How does an antibody grip a surface that is part grease, part bare backbone? The site on this archaeal thioredoxin-like fold domain-containing protein spans a helical stretch, a glycine-rich loop and a strand. It mixes hydrophobic side chains with a few charged and polar ones, and any polar group that a binder buries needs a partner to replace the water it loses.

The target sequence is: MKIKVIGSGCPTCTKLHQWVVKLKEEGKINADVEYSKDINELIELGVMGSPALVIDGKVANVGMPENEEKLLNIIKKSSK

The starting antibody Fv is: VH: QVQLVQSGAEVKKPGSSVKVSCKASGGTFDSRVLSWVRQAPGQGLEWMGGILLDPGLANYAQKFQGRVTITADESSAYMELSSLRSEDTAVYYCATRTADPKRVGLAYWGQGTLVTVSS VL: DIQMTQSPSTLSASVGDRVTITCRASQNIRDYLAWYQQKPGKAPNLLIYKASNLHTGVPSRFSGSGSGTEFTLTISSLQPDDLATYYCQQLGSPYTFGQGTKVEVK

In silico complex, binder last:
């Protein structure tokens, strides 16, 4: 499973990335995690907001999830 | 070759709402992005908003925020505009990108739906 | 929102003329710009995506150039089929169109 966080580098975008890394470090998810500041990727995906959570090439969420539990649920729903 | 087929022309009274539908002729949309664009008589194109079809996330131009709702199901997309005024008289188009995400731009357009708002 | 300004608003040209239409963005949009052609009573047709890439089936007499804030659509030799209104569109956030350029026969 490949997880990419796409954002501008703003505090919210950085925080989402940190939450994903934390979930991986806690062993709750098994994924390769990448952070990208390349907004070309957002435009090509058709996303009109940030941060974007992309799992295996598909947009799973846009914006900041309410909490880490909600983020984990989003990731688990997107896993194969 | 994708063809987009829209619902028929409508005549509406001021203060009412209109809902325009858009369907891919093959039954499903190939693109991940669908936009709604309108054109008043003798005027230019105006982007109203769009939807990322999976996961169904809509985005709106600020001018229409609060009056427009864009939704989709498996085979169709919808645009609903509320609190209609005479200046909302226009042709309303749906449009999509190609399936190639690198080819940004609205390659496929519906035939347009004329909405006339008159007292 | 990013504002797009086209010039000229109306252009009179003869068949065979070189036609140039410009589009200016209120802020840097890199190459996230598309060009469309619209004939009366018809939906727009995509001509150019990402500033300079020809859409499938578009004649090679059409070309696009520019980046940042200034963009140009060129028709190297105007044909009767090219008499239409042309629009630019920025694809940054959110999408906006230029006001259009109508190309007429002189």
């Amino acid at each position: 499973m490949k997880i990419k966080v796409i954002g501008s580098g703003c505090p919210t975008c950085t925080k989402l990335h940190q939450w994903v890394v934390k979930l991986k470090e806690e062993g709750k998810i098994n994924a390769d995690v990448e952070y990208s500041k390349d907004i070309n990727e957002l435009i090509e995906l058709g996303v009109m907001g940030s941060p974007a959570l992309v799992i295996d090439g598909k947009v799973a969420n846009v914006g900041m999830p309410e909490n880490e539990e909600k983020l984990l649920n989003i990731i688990k729903k997107s896993s194969k | 070759q994708v063809q987009l087929v829209q619902s028929g022309a409508e005549v509406k009274k001021p203060g009412s709402s209109v809902k325009v539908s858009c369907k891919a002729s093959g039954g499903t949309f190939d693109s991940r992005v669908l936009s709604w664009v309108r054109q008043a008589p003798g005027q230019g194109l105006e982007w109203m908003g769009g939807i990322l079809l999976d996961p169904g996330l809509a985005n709106y131009a600020q001018k229409f925020q609060g009056r427009v709702t864009i939704t989709a199901d498996e085979s169709s997309a919808y645009m609903e505009l509320s609190s209609l005024r005479s200046e909302d008289t226009a042709v309303y188009y749906c449009a999509t990108r190609t399936a190639d995400p690198k080819r940004v731009g609205l390659a496929y357009w519906g035939q347009g739906t004329l909405v006339t708002v008159s007292s | 929102d990013i504002q797009m300004t086209q010039s000229p608003s109306t252009l009179s040209a003869s068949v065979g003329d070189r036609v140039t239409i410009t589009c200016r963005a209120s802020q840097n949009i890199r190459d996230y710009l598309a060009w469309y052609q619209q004939k009366p009573g018809k939906a727009p047709n995509l001509l150019i995506y990402k500033a300079s890439n020809l859409h499938t089936g578009v004649p090679s007499r059409f070309s696009g150039s520019g980046s940042g804030t200034e963009f140009t659509l060129t028709i190297s030799s105007l044909q009767p089929d090219d008499l239409a209104t042309y629009y630019c569109q920025q694809l940054g956030s959110p999408y906006t169109f230029g006001q259009g350029t109508k190309v007429e026969v002189k």

HC and LC denote the antibody's heavy and light chains, and numbering runs sequentially along each chain. The structures and binding effects here, however plausible, are all computed rather than measured. Each step changes the incumbent, the best design so far, and is compared with it.

What does HC L57F + LC Y95G do? The starting design has no reliable placement on the target, so neither the CDR-H2 leucine nor the CDR-L3 tyrosine has assignable contacts. The pair is predicted to be roughly neutral, and the start remains the incumbent. The variant is equally hard to place, which leaves little to learn about either side chain.

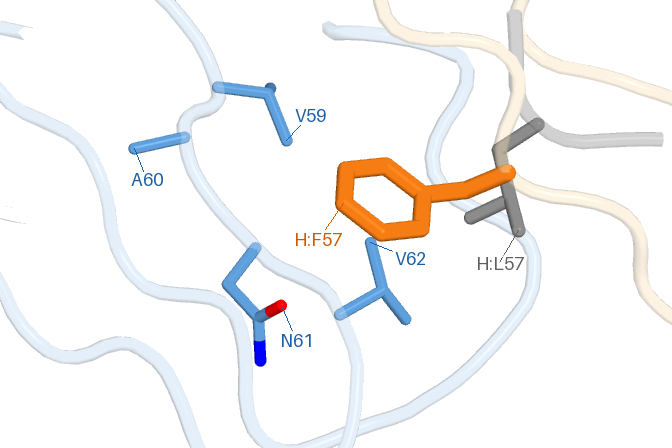
HC L57F with target V59, A60, N61 and V62; close-ups show the old side chain in gray, the new one in orange and target residues in blue. These views use one predicted model apiece and draw its polar contacts as dashes; some don't hold up in repeat predictions, and the text doesn't count them.

How about HC L57D + LC S93N, in the same two loops? Again, the old residues have no dependable contacts. This variant is superior by the score and becomes the incumbent. A defined pose emerges, with HC D57 against target V62, while LC N93 finds no lasting partner. That suggests the aspartate matters more, but the two changes are not tested separately.

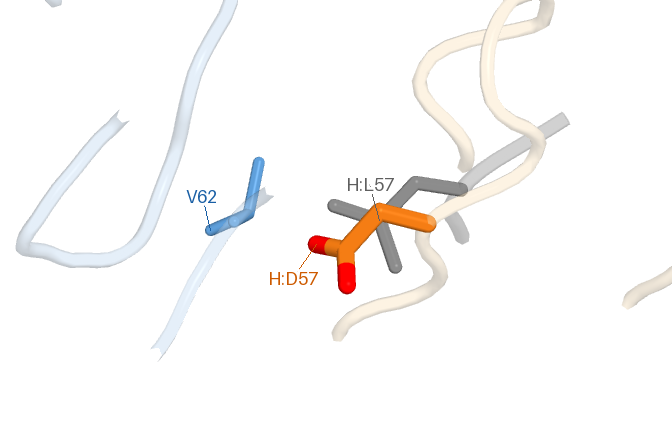
HC L57D with target V62.

What follows from HC P101L + LC Y32W? The CDR-H3 proline rests against target E44, and the CDR-L1 tyrosine hydrogen-bonds to target N40 while lying against both N40 and I43. Computed binding goes down sharply, so the incumbent stays. The pose becomes uncertain. Losing proline may loosen its loop, and tryptophan is bulkier than tyrosine and lacks its hydroxyl; either could be responsible.

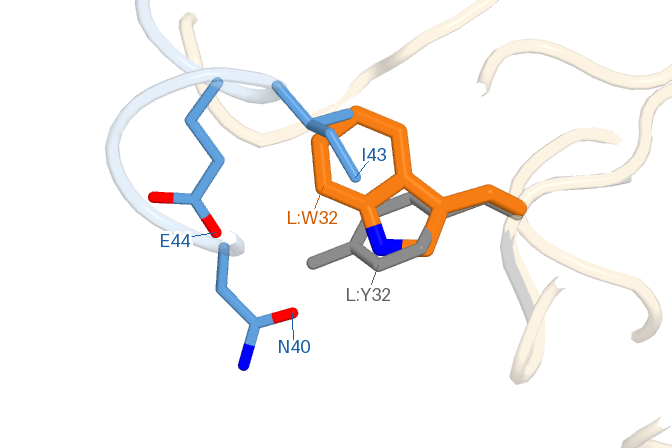
LC Y32W, laid onto the earlier design's pose, with target N40, I43 and E44.

Where does HC P55T + LC R30Y lead? HC P55, in CDR-H2, sits on target V59 and A60, and LC R30, in CDR-L1, hydrogen-bonds to target N40. The combination is predicted to be deleterious and is dropped. No clear docking survives, perhaps because threonine lacks proline's rigid nonpolar ring, or because tyrosine cannot reproduce arginine's flexible reach.

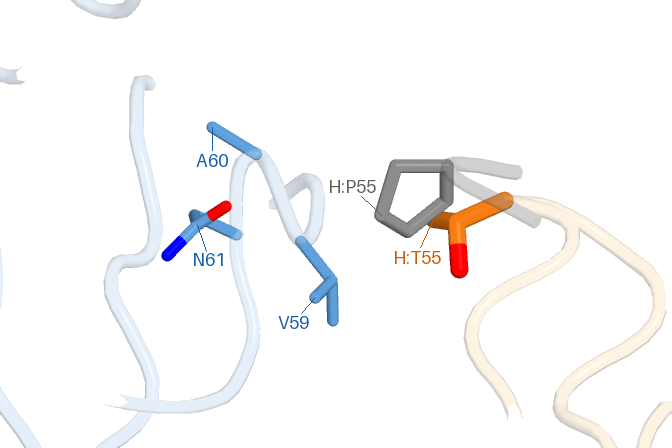
HC P55T with target V59, A60 and N61.

What happens with HC R32I + LC P94L? Neither the CDR-H1 arginine nor the CDR-L3 proline touches the target consistently. Computed binding goes up by a large margin, and both changes enter the incumbent. LC L94 forms a backbone-to-backbone hydrogen bond with target M48, while HC I32 has no regular contact at this stage. Elsewhere, HC L52 meets target G46, HC V104 meets target I43, and HC D57 hydrogen-bonds to the backbone of target V62, though HC R97 loses its bond to the backbone of target E44. Replacing proline supplies a backbone NH and frees the loop's geometry, a plausible route to the new M48 bond, but the credit belongs to the pair.

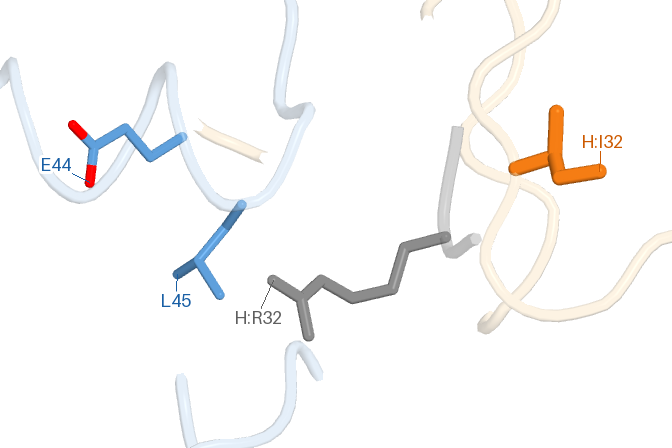
HC R32I with target E44 and L45.

What does LC Y32L do by itself? The tyrosine still hydrogen-bonds to target N40 and leans on N40 and I43. The change is predicted to be severely damaging and is not kept. The model can no longer place the antibody with confidence. Leucine has neither the hydroxyl nor the flat ring, so hydrophobic character alone appears insufficient here.

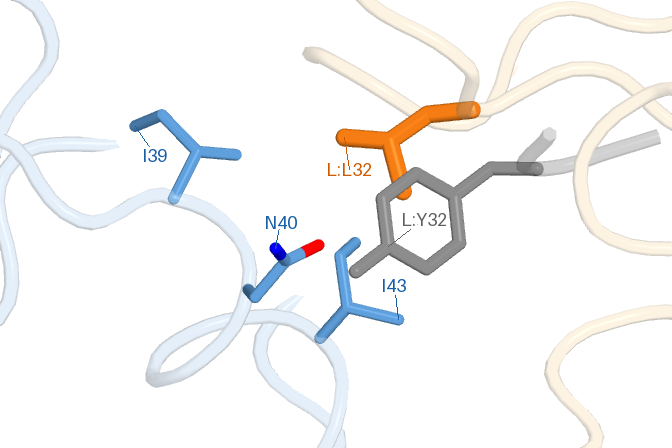
LC Y32L with target I39, N40 and I43.

How does CDR-H2 respond to HC L52Y + HC N59I? The leucine covers target G46 and V59, and the asparagine lies against target M48 and hydrogen-bonds to the backbone of target G49. By the score this variant is far inferior, leaving the incumbent in place. Its docking is unresolved. Tyrosine may crowd the close approach to the target's glycine, and isoleucine's side chain cannot make the asparagine's hydrogen bond.

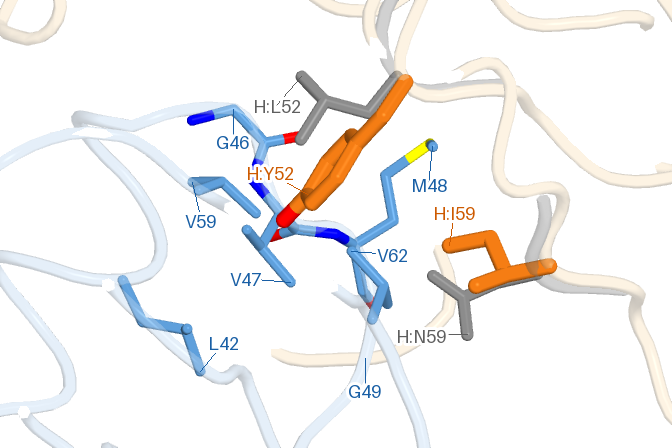
HC L52Y + HC N59I, laid onto the earlier design's pose, with target L42, G46, V47, M48, G49, V59 and V62.

And HC G50I + HC P55S, also in CDR-H2? The glycine only grazes target M48, while the proline lies on target V59 and A60. The pair is predicted to be strongly deleterious and is discarded. There is no trustworthy pose to inspect. Isoleucine may fill room that the target's methionine needs, and serine, like threonine earlier, gives up the proline ring.

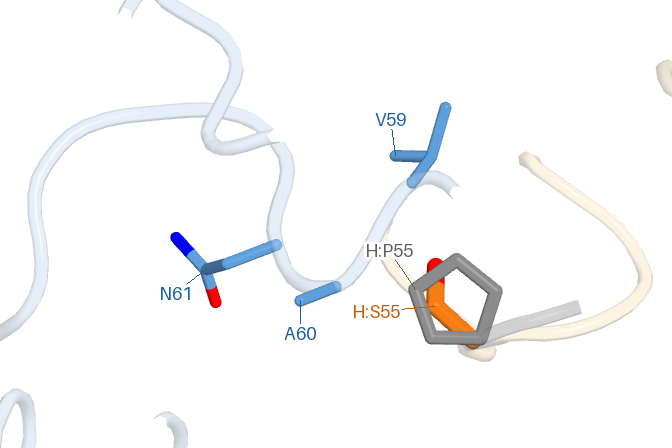
HC P55S, laid onto the earlier design's pose, with target V59, A60 and N61.

What if the pairing is HC G50I + HC L52A? Here the glycine beside target M48 is changed along with the leucine over target G46 and V59. Computed binding falls steeply, and the incumbent holds. The placement is again uncertain. Adding bulk at one position evidently does not compensate for removing it at the other, although their separate costs are unknown.

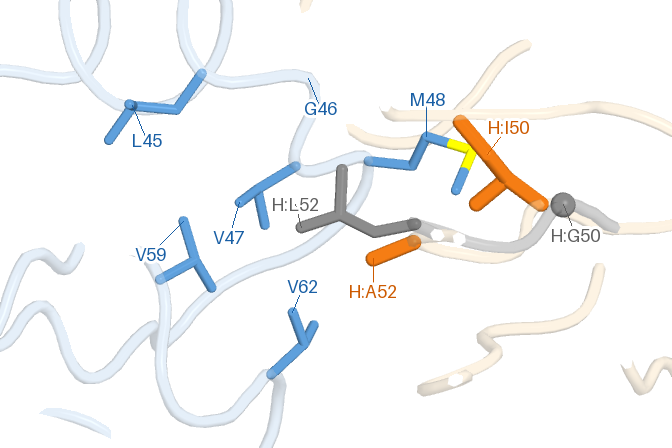
HC L52A + HC G50I, laid onto the earlier design's pose, with target L45, G46, V47, M48, V59 and V62.

What comes of LC R30L + LC Y95F? In this incumbent the arginine merely brushes target I39 and N40, and the tyrosine nestles against target M48. The result is much inferior by the score and is set aside. Yet LC L30 rests on target I39, and LC F95 keeps the contact with M48. These contacts do not explain the drop; the lost charge or hydroxyl may matter in ways they do not show.

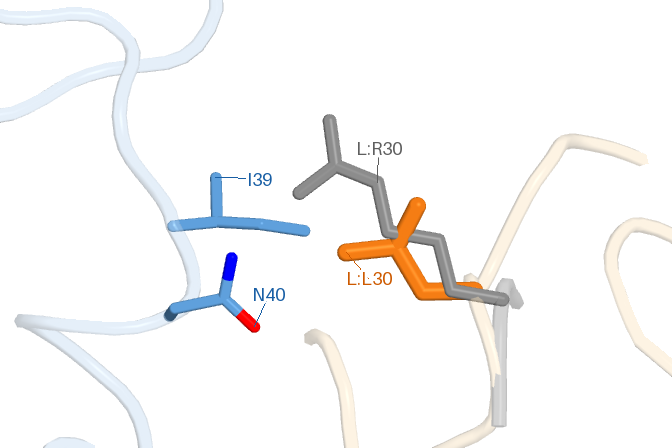
LC R30L with target I39 and N40.

How does LC L94G + LC Y95K fare? Both old residues engage target M48, the leucine through its backbone and the tyrosine by packing. The pair is predicted to be highly damaging, so neither change is retained. A definite pose is lost. Glycine can still form backbone hydrogen bonds but may make the loop too mobile, while lysine brings a charge toward a nonpolar methionine.

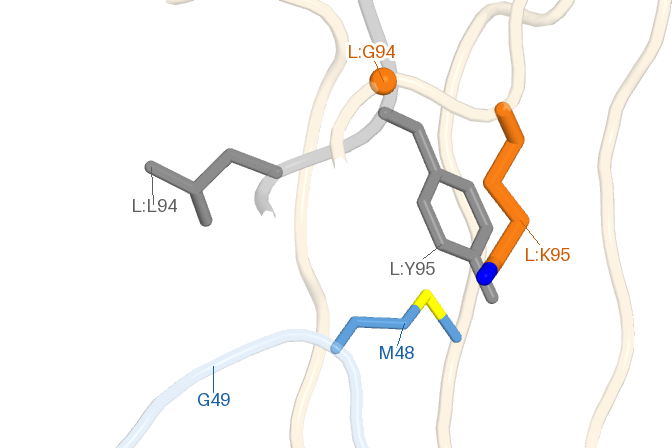
LC Y95K + LC L94G with target M48 and G49.

What is the effect of LC Y32I? It replaces the tyrosine that spans target N40 and I43 and hydrogen-bonds to the former. Computed binding goes down, though less than with leucine, and the incumbent stands. Isoleucine keeps the I43 contact but loses N40, and HC P55 slips off target A60. It apparently does only the nonpolar part of tyrosine's job. The contacts leave open why it outperforms leucine.

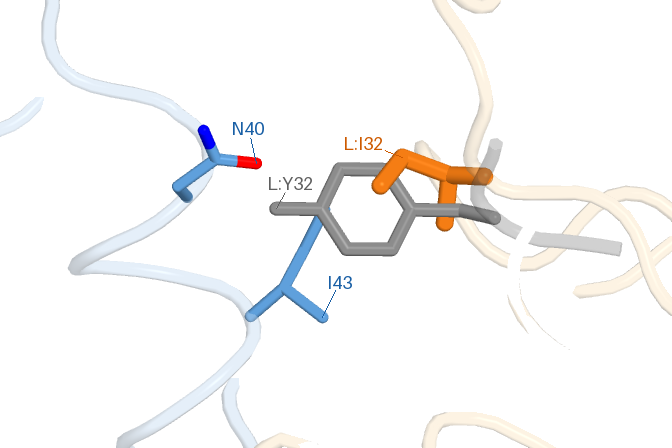
LC Y32I with target N40 and I43.

What about HC L52V + LC Y95V? The leucine lies across target G46 and V59, and the tyrosine against target M48. This variant is predicted to be very deleterious and goes no further. It cannot be docked reliably. Valine is hydrophobic, but it is short and branches close to the backbone, so it may fail to reach the target from either position.

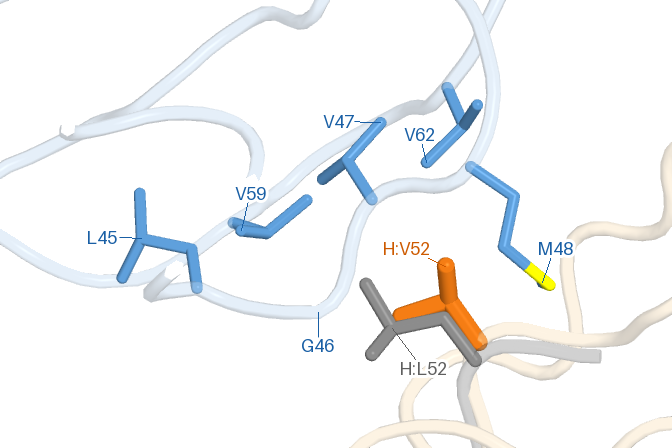
HC L52V, laid onto the earlier design's pose, with target L45, G46, V47, M48, V59 and V62.

What does LC Y95T do alone? Only the tyrosine beside target M48 is altered. The score puts this variant far below the incumbent, which is kept. With no settled pose, the reason is an inference: threonine offers a hydroxyl but no broad ring to cradle methionine. Glycine's apparent harmlessness here in the first step came in a design with no defined interface to lose.

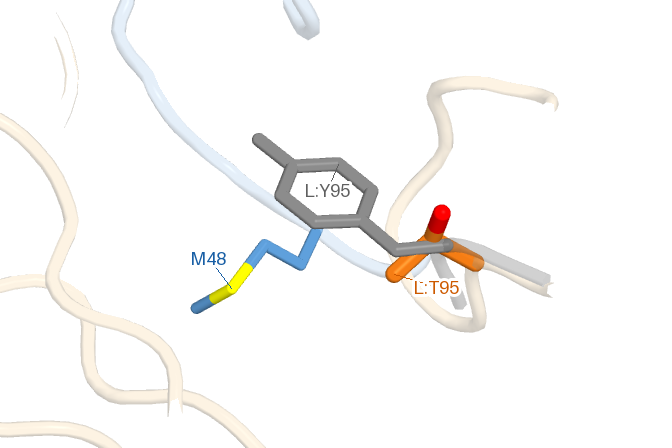
LC Y95T, laid onto the earlier design's pose, with target M48.

How does HC N59S + LC Y32V compare? The asparagine touches target M48 and bonds to the backbone of target G49, while the tyrosine engages target N40 and I43. Together the changes are predicted to be damaging, and they are not adopted. HC S59 only skims target M48, G49 and V62, and LC V32 holds on to target I43 alone. Both shorter side chains give up their hydrogen bonds to the target, a likely source of the decline.

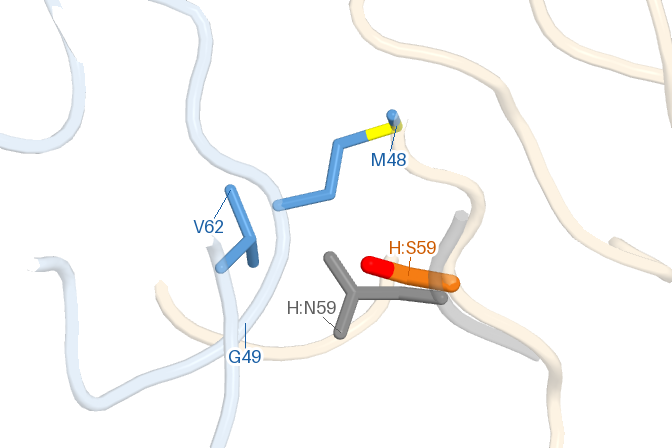
HC N59S with target M48, G49 and V62.

What results from HC L52A + HC R97K? The leucine contacts target G46 and V59, and the CDR-H3 arginine now hydrogen-bonds to the backbone of target I43. Computed binding drops a long way, and the incumbent is unchanged. The pose is no longer dependable. Alanine probably leaves a gap, and lysine keeps the charge without arginine's reach or planar hydrogen-bonding group.

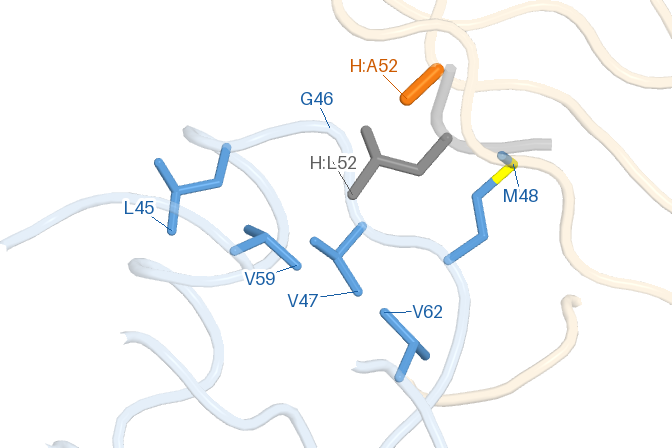
HC L52A with target L45, G46, V47, M48, V59 and V62.

What does LC G92F do in CDR-L3? The glycine makes only glancing contact with target I43. The change is predicted to be beneficial and joins the incumbent. LC F92 settles against target I39, probably covering a hydrophobic side chain that glycine could not reach.

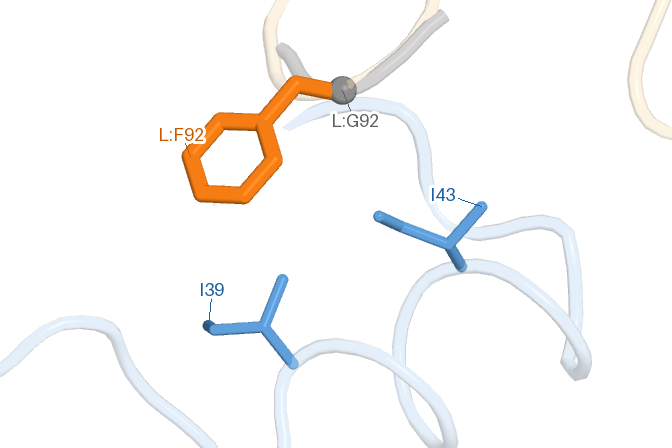
LC G92F with target I39 and I43.

That design is the best overall, carrying HC R32I + HC L57D + LC G92F + LC S93N + LC P94L. It is far superior to the start by the score, and its predicted interface is moderately confident.

The final sequence is: VH: QVQLVQSGAEVKKPGSSVKVSCKASGGTFDSIVLSWVRQAPGQGLEWMGGILLDPGDANYAQKFQGRVTITADESSAYMELSSLRSEDTAVYYCATRTADPKRVGLAYWGQGTLVTVSS VL: DIQMTQSPSTLSASVGDRVTITCRASQNIRDYLAWYQQKPGKAPNLLIYKASNLHTGVPSRFSGSGSGTEFTLTISSLQPDDLATYYCQQLFNLYTFGQGTKVEVK

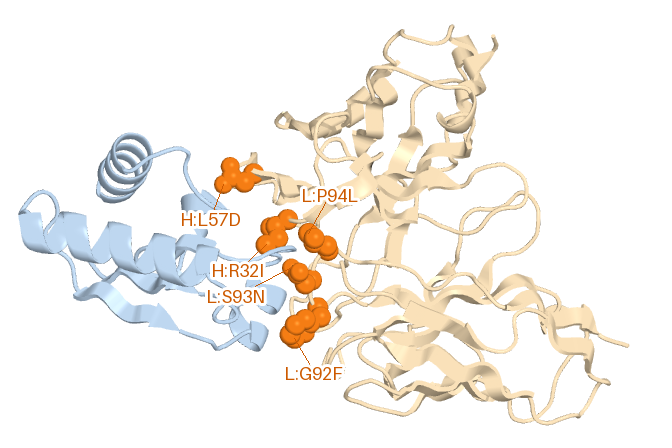
The whole final complex, with the target in pale blue, the binder in pale orange and the side chains that differ from the start as orange spheres.

The predictions favor a binder that covers this target's nonpolar side chains while hydrogen-bonding to its backbone. Target M48 is central, flanked by LC Y95, framework HC W47 and HC N59, with LC L94 pairing backbone to backbone. Along the helix, LC F92 covers target I39, HC V104 meets I43, and LC Y32 combines ring packing with a hydrogen bond to N40, which LC R30 also bonds in the final model. Nonpolar HC I32, V33, L52 and P55 cover target L45, G46, V59 and A60.

The polar side chains need the right reach: HC R97, N59 and D57 bond to the backbone of target I43, G49 and V62, respectively. HC D54 and K102 form salt bridges with target K58 and E44, though neither is varied here.

The clearest things to avoid are aliphatic replacements for LC Y32 and a small side chain at LC position 95. With less certainty, since the changes come in pairs, the predictions also disfavor resizing HC L52, filling in HC G50, and replacing HC P55, N59, R97 or P101, or LC R30.